# Designing a minibinder against a HEPN domain-containing protein

A surface where lysines and arginines sit beside exposed aromatic rings poses a chemical puzzle. A binder must balance charge pairing against nonpolar packing, and any polar group it buries needs a partner to replace the lost water. Here that surface belonged to a HEPN domain-containing protein, and the binder was a 63-residue helical miniprotein.

Target sequence: MTKEADQLLEKAGRAIRAATALLADDDADFAASRAYYAMFYCVQALLIEKGLRFSKHSGAIGAFGAHFAKTGDLDPRYHRWLLDAFDKRQIGDYGIDAVLTQDEVREMIERADILLAETARYLTAPEGD

Starting binder: MTVEELLQELAEILAEILEDFFDSAAEKGKEPSPRSYEKFLRYVDKLYRIYFKEIIEEEEEEQ

This is the structural model for those sequences.
């Protein structure tokens, strides 16, 4: 695992802790935003190890799906989780937000934590690259 | 993590969140409302406080 990928996984860990603190302070939409970015940093770490970079989220999410989910290298549910989190990341306008519940965001944080653990396992696995 | 490294990471996070904020508005064909900007600033303040609190606690635990 490269230094850059390792730093992204550390950044993801900090994002998960921030999301947890924000949810405890009843800031569900802020917490959801951080939980999404924790997942996204994991995806960036995976893509960087393949020599891939994207300027847009949609490109990175699509590449994650193609290179890791579709191949079976990682469980395809992680791509679904990432897409769901991407839809929920938006800090909405006053009075028109979708209301995110404490339980929904707690699930997002749990999913981000699972993805972080699986990404770390995948990138440190003894594979002969 | 040094304070310099933290400030650099926070700058990256703020750029990411701000880009999302404007991309979301562009997808909807609208300018973000003044209240959305206030909400964004509140988010920034909370993130700053959380990340700095973590650094301070980390240093206290090392002693």
């Amino acid at each position: 695992m490269t230094k850059e990928a390792d730093q992204l996984l550390e950044k993801a860990g900090r994002a998960i802790r921030a999301a947890t603190a924000l949810l405890a302070d009843d800031d569900a939409d802020f917490a959801a935003s951080r939980a999404y970015y924790a997942m996204f940093y994991c995806v960036q770490a995976l893509l960087i190890e393949k020599g891939l970079r994207f300027s847009k989220h949609s490109g990175a999410i699509g590449a994650f799906g193609a290179h890791f989910a579709k191949t079976g290298d990682l469980d395809p549910r992680y791509h679904r989780w990432l897409l769901d989190a991407f839809d929920k990341r938006q800090i909405g306008d006053y009075g028109i937000d979708a209301v995110l519940t404490q339980d929904e965001v707690r699930e997002m944080i749990e999913r981000a934590d699972i993805l972080l653990a699986e990404t770390a396992r995948y990138l440190t696995a003894p594979e002969g690259d | 993590m040094t304070v310099e490294e933290l400030l650099q990471e926070l700058a990256e996070i703020l750029a990411e969140i701000l880009e999302d904020f404007f991309d979301s508005a562009a997808e909807k064909g609208k300018e973000p409302s003044p209240r959305s900007y206030e909400k964004f600033l509140r988010y920034v303040d909370k993130l700053y406080r959380i990340y700095f609190k973590e650094i301070i606690e980390e240093e206290e635990e090392e002693q």

All structures and mutation effects were inferred from a computer model's assessment of the interface, and none were measured. Each round mutated the reference, meaning the best binder so far.

Round 1. The starting binder received E12->L and K39->H. E12 had formed a salt bridge with target K11, while K39 had paired with target D29 and rested on F30 and I91. The variant was predicted to bind better, and it became the reference. L12 made no lasting contact, H39 hydrogen-bonded to D29 and stayed on F30, and binder F21 and S36 gained packing around target I91 and G92. That closer fit may have outweighed the lost salt bridges.

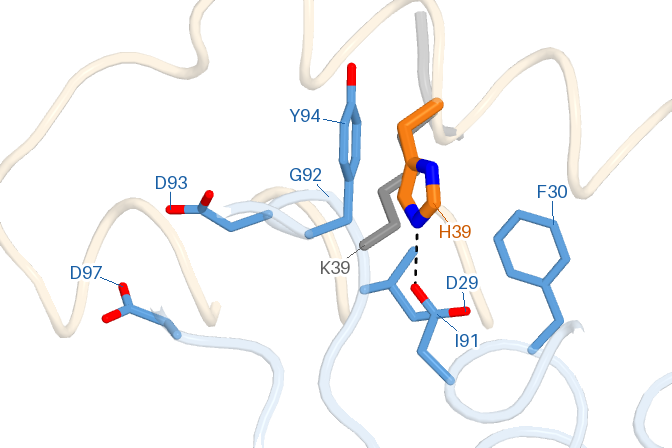
K39->H near target D29, F30 and I91, with the old side chain gray, the new one orange and target residues blue. In every panel, a dashed line is a polar contact in that particular model; the text counts only contacts that most of the models share.

Round 2. E9->Y and I13->F replaced a glutamate that touched target K11 and paired with R14, and an isoleucine lying against target R34. Binding was predicted to be far worse. Y9 packed on K11 and R14 without a salt bridge, F13 only grazed R34, and binder D20 lost its hydrogen bond to target Y37. The rings probably fitted this charged stretch poorly.

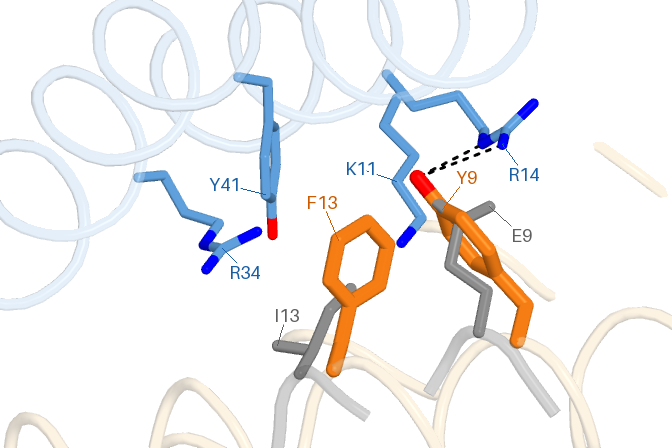
E9->Y and I13->F with target K11, R14, R34 and Y41.

Round 3. E16->Y and E54->D altered two glutamates. E16 had packed and hydrogen-bonded with target Y37 and Y41, and E54 had paired with target R17. The mutations were predicted to be tolerated, with no real gain, so the reference stayed. Y16 lay against target Y37 and F40 and hydrogen-bonded to Q44, perhaps compensating for D54, which lost touch with the target.

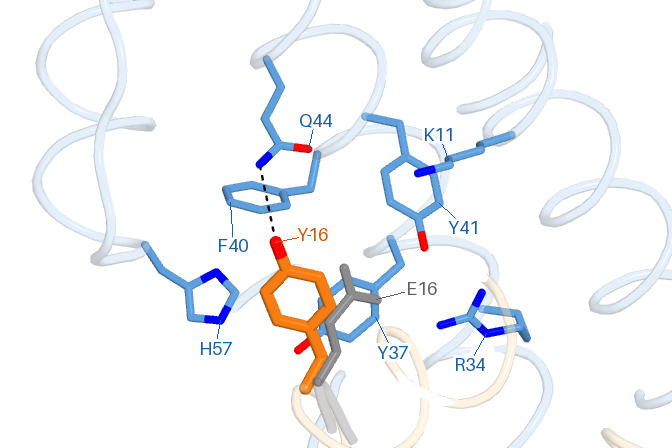
E16->Y among target Y37, F40, Y41 and Q44.

Round 4. E9->D shortened the partner of target R14, and Y43->H replaced a tyrosine that packed on target F30, S33, R34 and I91 and hydrogen-bonded to S33. This was predicted to impair binding severely. D9 formed salt bridges with both K11 and R14, but H43 retained only F30, and binder F21 lost I91. Thinner packing was a plausible cause, though neither mutation was tested alone.

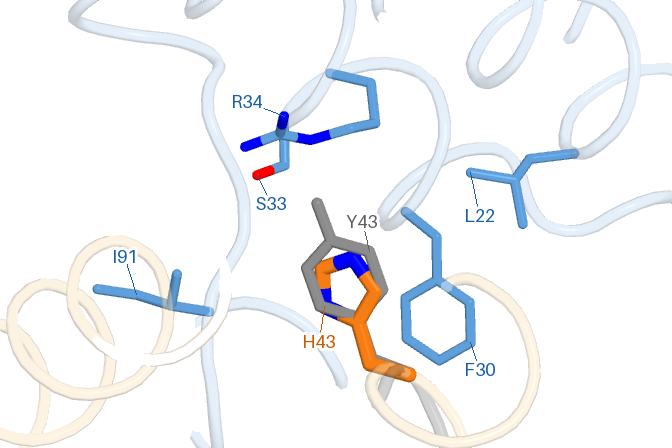
Y43->H beside target F30, S33, R34 and I91.

Round 5. D20->E, S24->E, Y43->H and K46->A came together. D20 had engaged target Y37 and R89, S24 had brushed I91, Y43 had covered the patch around F30, and K46 had paired with D25 and D27 while lying on L22 and F30. The combination was predicted to be advantageous and became the reference. The binder shifted: E20 paired with target R34, packed on Y37 and hydrogen-bonded to Y41, while E24 took over the bonds to Y37 and R89. H43 and A46 both rested on F30, and binder E9 switched its salt bridge to target R17. The extended acidic network likely helped, and H43 evidently could work in this setting.

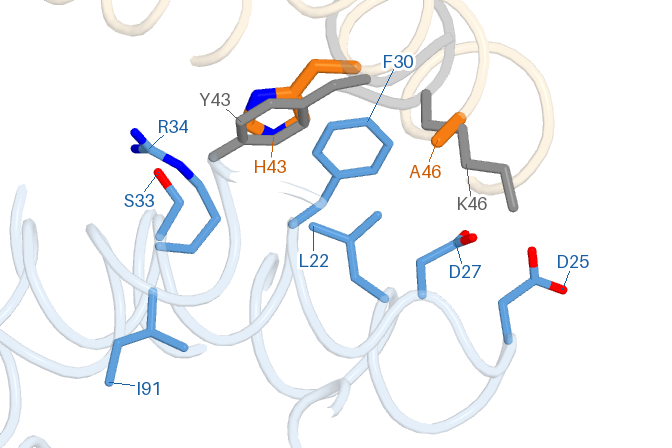
Y43->H and K46->A near target L22, D25, D27, F30 and R34.

Round 6. The mutations were E9->M, E20->I, E27->H and A46->D. E9 had paired with target R17 and E20 with R34, E27 had touched K56 and hydrogen-bonded to the H57 backbone, and A46 had met F30. They were predicted to be very damaging, and no reliable pose emerged. Removing acids from a basic face, while adding one near target D25 and D27, may have upset the charge match.

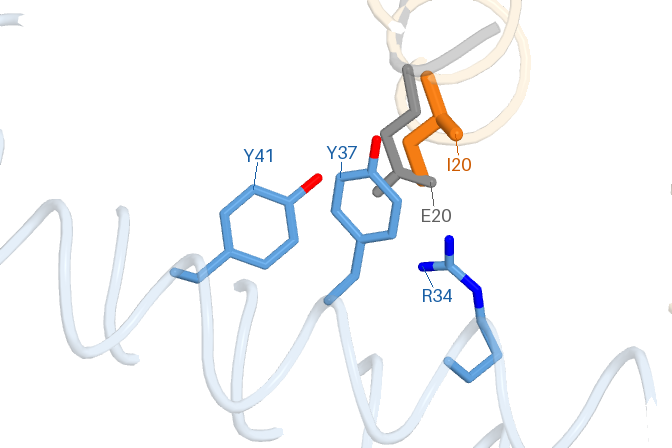
E20->I, overlaid on the earlier pose, with target R34, Y37 and Y41.

Round 7. I13->D, I17->W, E27->H and H39->E changed residues that had, respectively, packed on target R14, grazed R34, contacted K56 and H57, and leaned on F30. The variant was predicted to bind much worse. Its placement was too uncertain to interpret, although charges at two packing positions and a bulky tryptophan were all plausible liabilities.

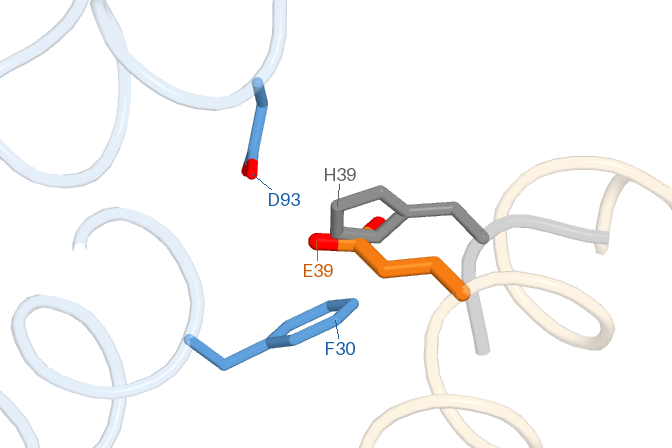
H39->E, overlaid on the earlier pose, near target F30 and D93.

Round 8. E16->Q and R42->L each removed a charge. E16 now touched target K11 and paired with R14, while R42 lay on F30. The pair was expected to hurt considerably. L42 kept F30, but the binder moved, with Q16 hydrogen-bonding to target R34 and Y41 and binder L12 and I13 leaving R14. The salt bridge from position 16 may have helped hold this particular pose.

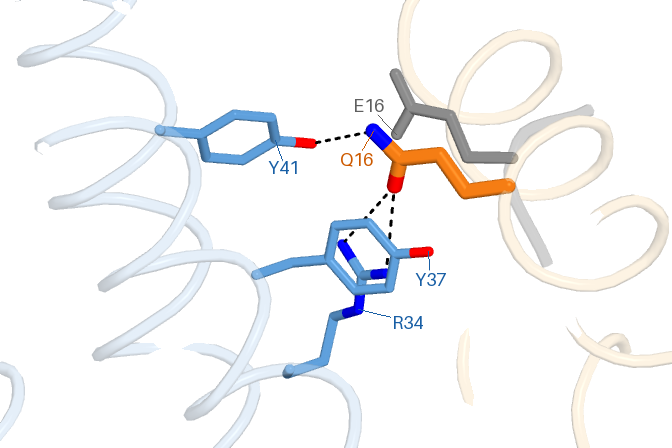
E16->Q with target R34, Y37 and Y41, the old binder overlaid on the new pose.

Round 9. L12->Q, E20->F, E27->T and A46->Y affected contacts with target R14, the R34/Y37/Y41 cluster, K56/H57 and F30, in that order. The set was predicted to be highly harmful, and the model could not place the binder with confidence. Phenylalanine could not reproduce E20's polar bonds, and tyrosine may have crowded F30, but the cause remained unresolved.

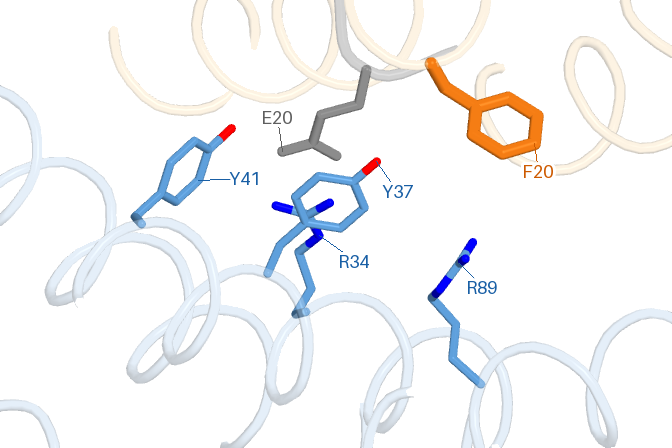
E20->F, overlaid on the earlier pose, with target R34, Y37, Y41 and R89.

Round 10. E20->M and E27->L put nonpolar side chains in place of the glutamates bonded to target R34 and Y41 and to the H57 backbone. Much worse binding was predicted. In a shifted pose, M20 lay against target Y37 and R89, and L27 found no consistent partner. Packing apparently could not replace the polar bonds.

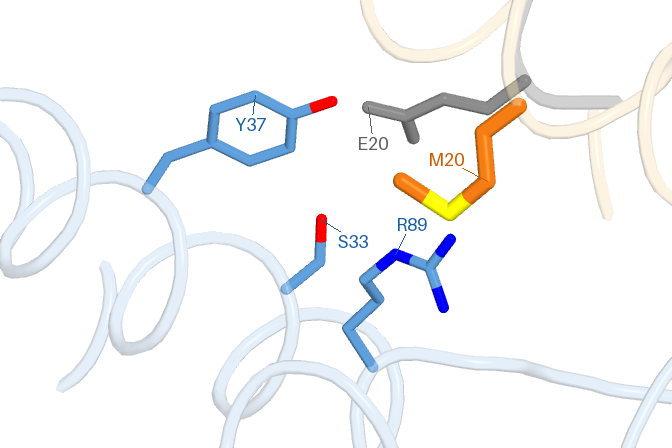
M20 from E20->M near target S33, Y37 and R89, the old binder overlaid on the new pose.

Round 11. I13->L, E16->L, E20->R and I50->L were combined. I13 and E16 had engaged target R14, E20 had paired with R34, and I50 had nestled against A21, L22 and D25. These mutations were predicted to impair binding greatly, leaving no trustworthy pose. Arginine facing target R34 suggested charge repulsion as one cause.

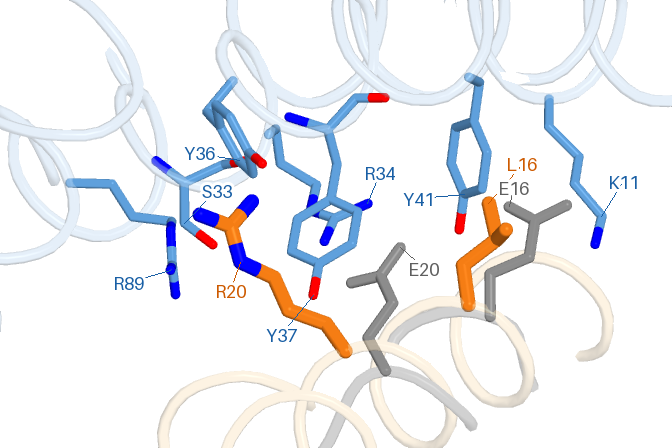
E16->L and E20->R, overlaid on the earlier pose, near target K11, R34, Y37 and Y41.

Round 12. E24->A trimmed the partner of target Y37 and R89, and L47->W enlarged a residue resting on target L22. A large loss followed in the prediction: the variant was expected to bind far worse and had no dependable pose. Either the missing carboxylate or an oversized ring could have been responsible.

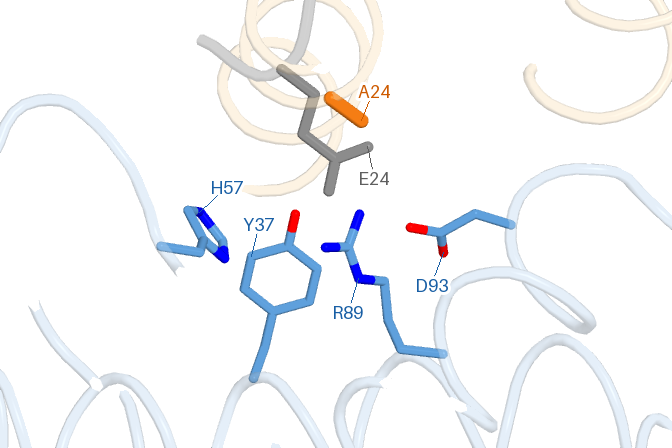
E24->A with target Y37, H57 and R89.

Round 13. I13->L and L47->Q changed residues packed on target R14 and L22, respectively. This was predicted to be strongly damaging. L13 kept R14 and added A18, whereas Q47 only skimmed target A18, L22 and R34. A polar amide may have suited that largely nonpolar patch poorly, though the contacts did not fully explain so large a drop.

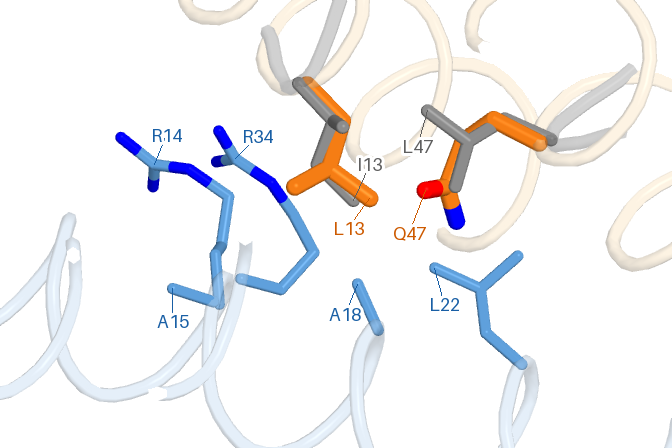
I13->L and L47->Q near target R14, A18, L22 and R34.

Round 14. E27->F replaced the glutamate at target K56 and H57, and I50->K the isoleucine at target A21, L22 and D25. Together they were expected to hurt badly, and the binding arrangement became uncertain. Phenylalanine could not make the same hydrogen bond, and lysine may have been costly to bury against A21 and L22.

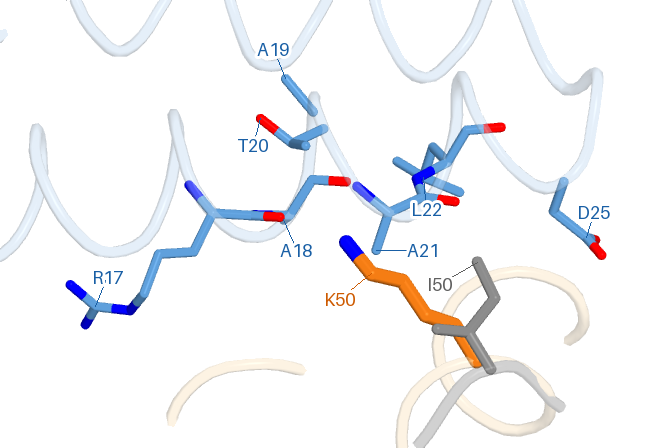
I50->K, overlaid on the earlier pose, beside target A21, L22 and D25.

Round 15. E16->D shortened the acid at target K11 and R14, and E20->L replaced the one at R34, Y37 and Y41. The variant was predicted to bind worse. D16 paired with both K11 and R14, but L20 kept only the packing on Y37, and binder E27 lost its bond to the H57 backbone. The missing polar bonds of E20 seemed the likelier cause.

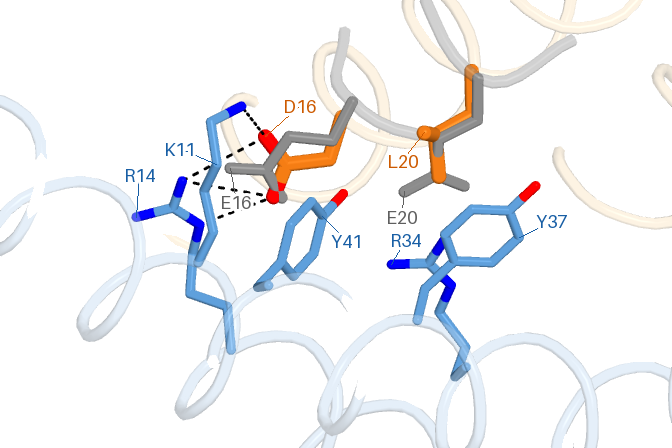
E16->D and E20->L with target K11, R14, R34, Y37 and Y41.

Round 16. L12->I and E24->V changed a leucine on target R14 and the glutamate bonded to target Y37 and R89. They were predicted to be harmful. The pose shifted, leaving I12 just brushing target K11 and V24 against Y94. Valine could not maintain E24's bonds, which may have let the helix slide.

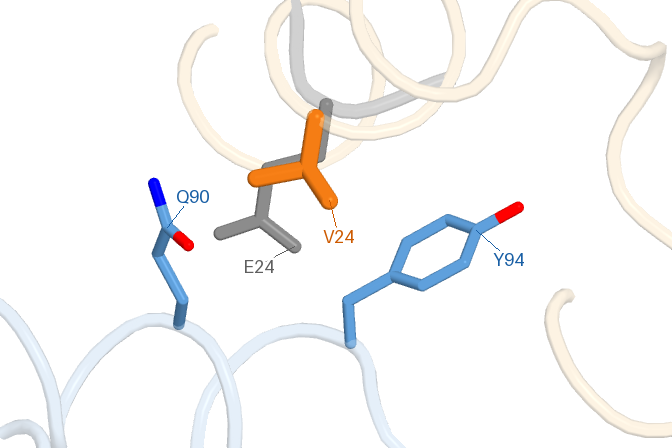
E24->V near target Q90 and Y94, the old binder overlaid on the new pose.

The best design was the round 5 reference, carrying E12->L, D20->E, S24->E, K39->H, Y43->H and K46->A. It had a confidently modelled interface and was predicted to bind far better than the start.

Final binder: MTVEELLQELALILAEILEEFFDEAAEKGKEPSPRSYEHFLRHVDALYRIYFKEIIEEEEEEQ

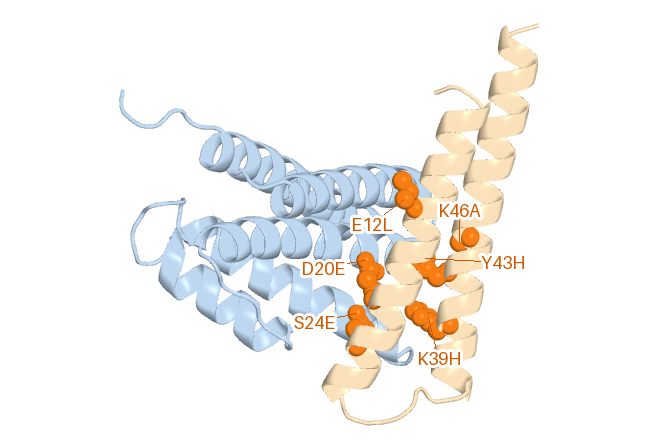
The final complex, with the target pale blue, the binder pale orange and the mutated side chains as orange spheres.

Because mutations always came in groups, the preferences at single positions remained inferences. On the binder's first helix, the predictions favored a row of acids: E9 for target R17, E16 for R14, E19 for K11, E20 for R34 and Y41, E24 for Y37 and R89, and E27 for the H57 backbone. Between them, L12 and I13 packed along target R14. The evidence was most consistent at binder position 20, where every variant with a nonpolar or basic residue was predicted to bind worse.

On the second helix, the predictions favored packing. Binder H39, R42, H43 and a small A46 surrounded target F30, aliphatic L47 and I50 covered the patch at target L22, and R49 paired with target D25 and D27. They argued against removing the acids at binder positions 20, 24 and 27, putting large rings at 13, 46 or 47, and placing polar or charged side chains at 47 or 50.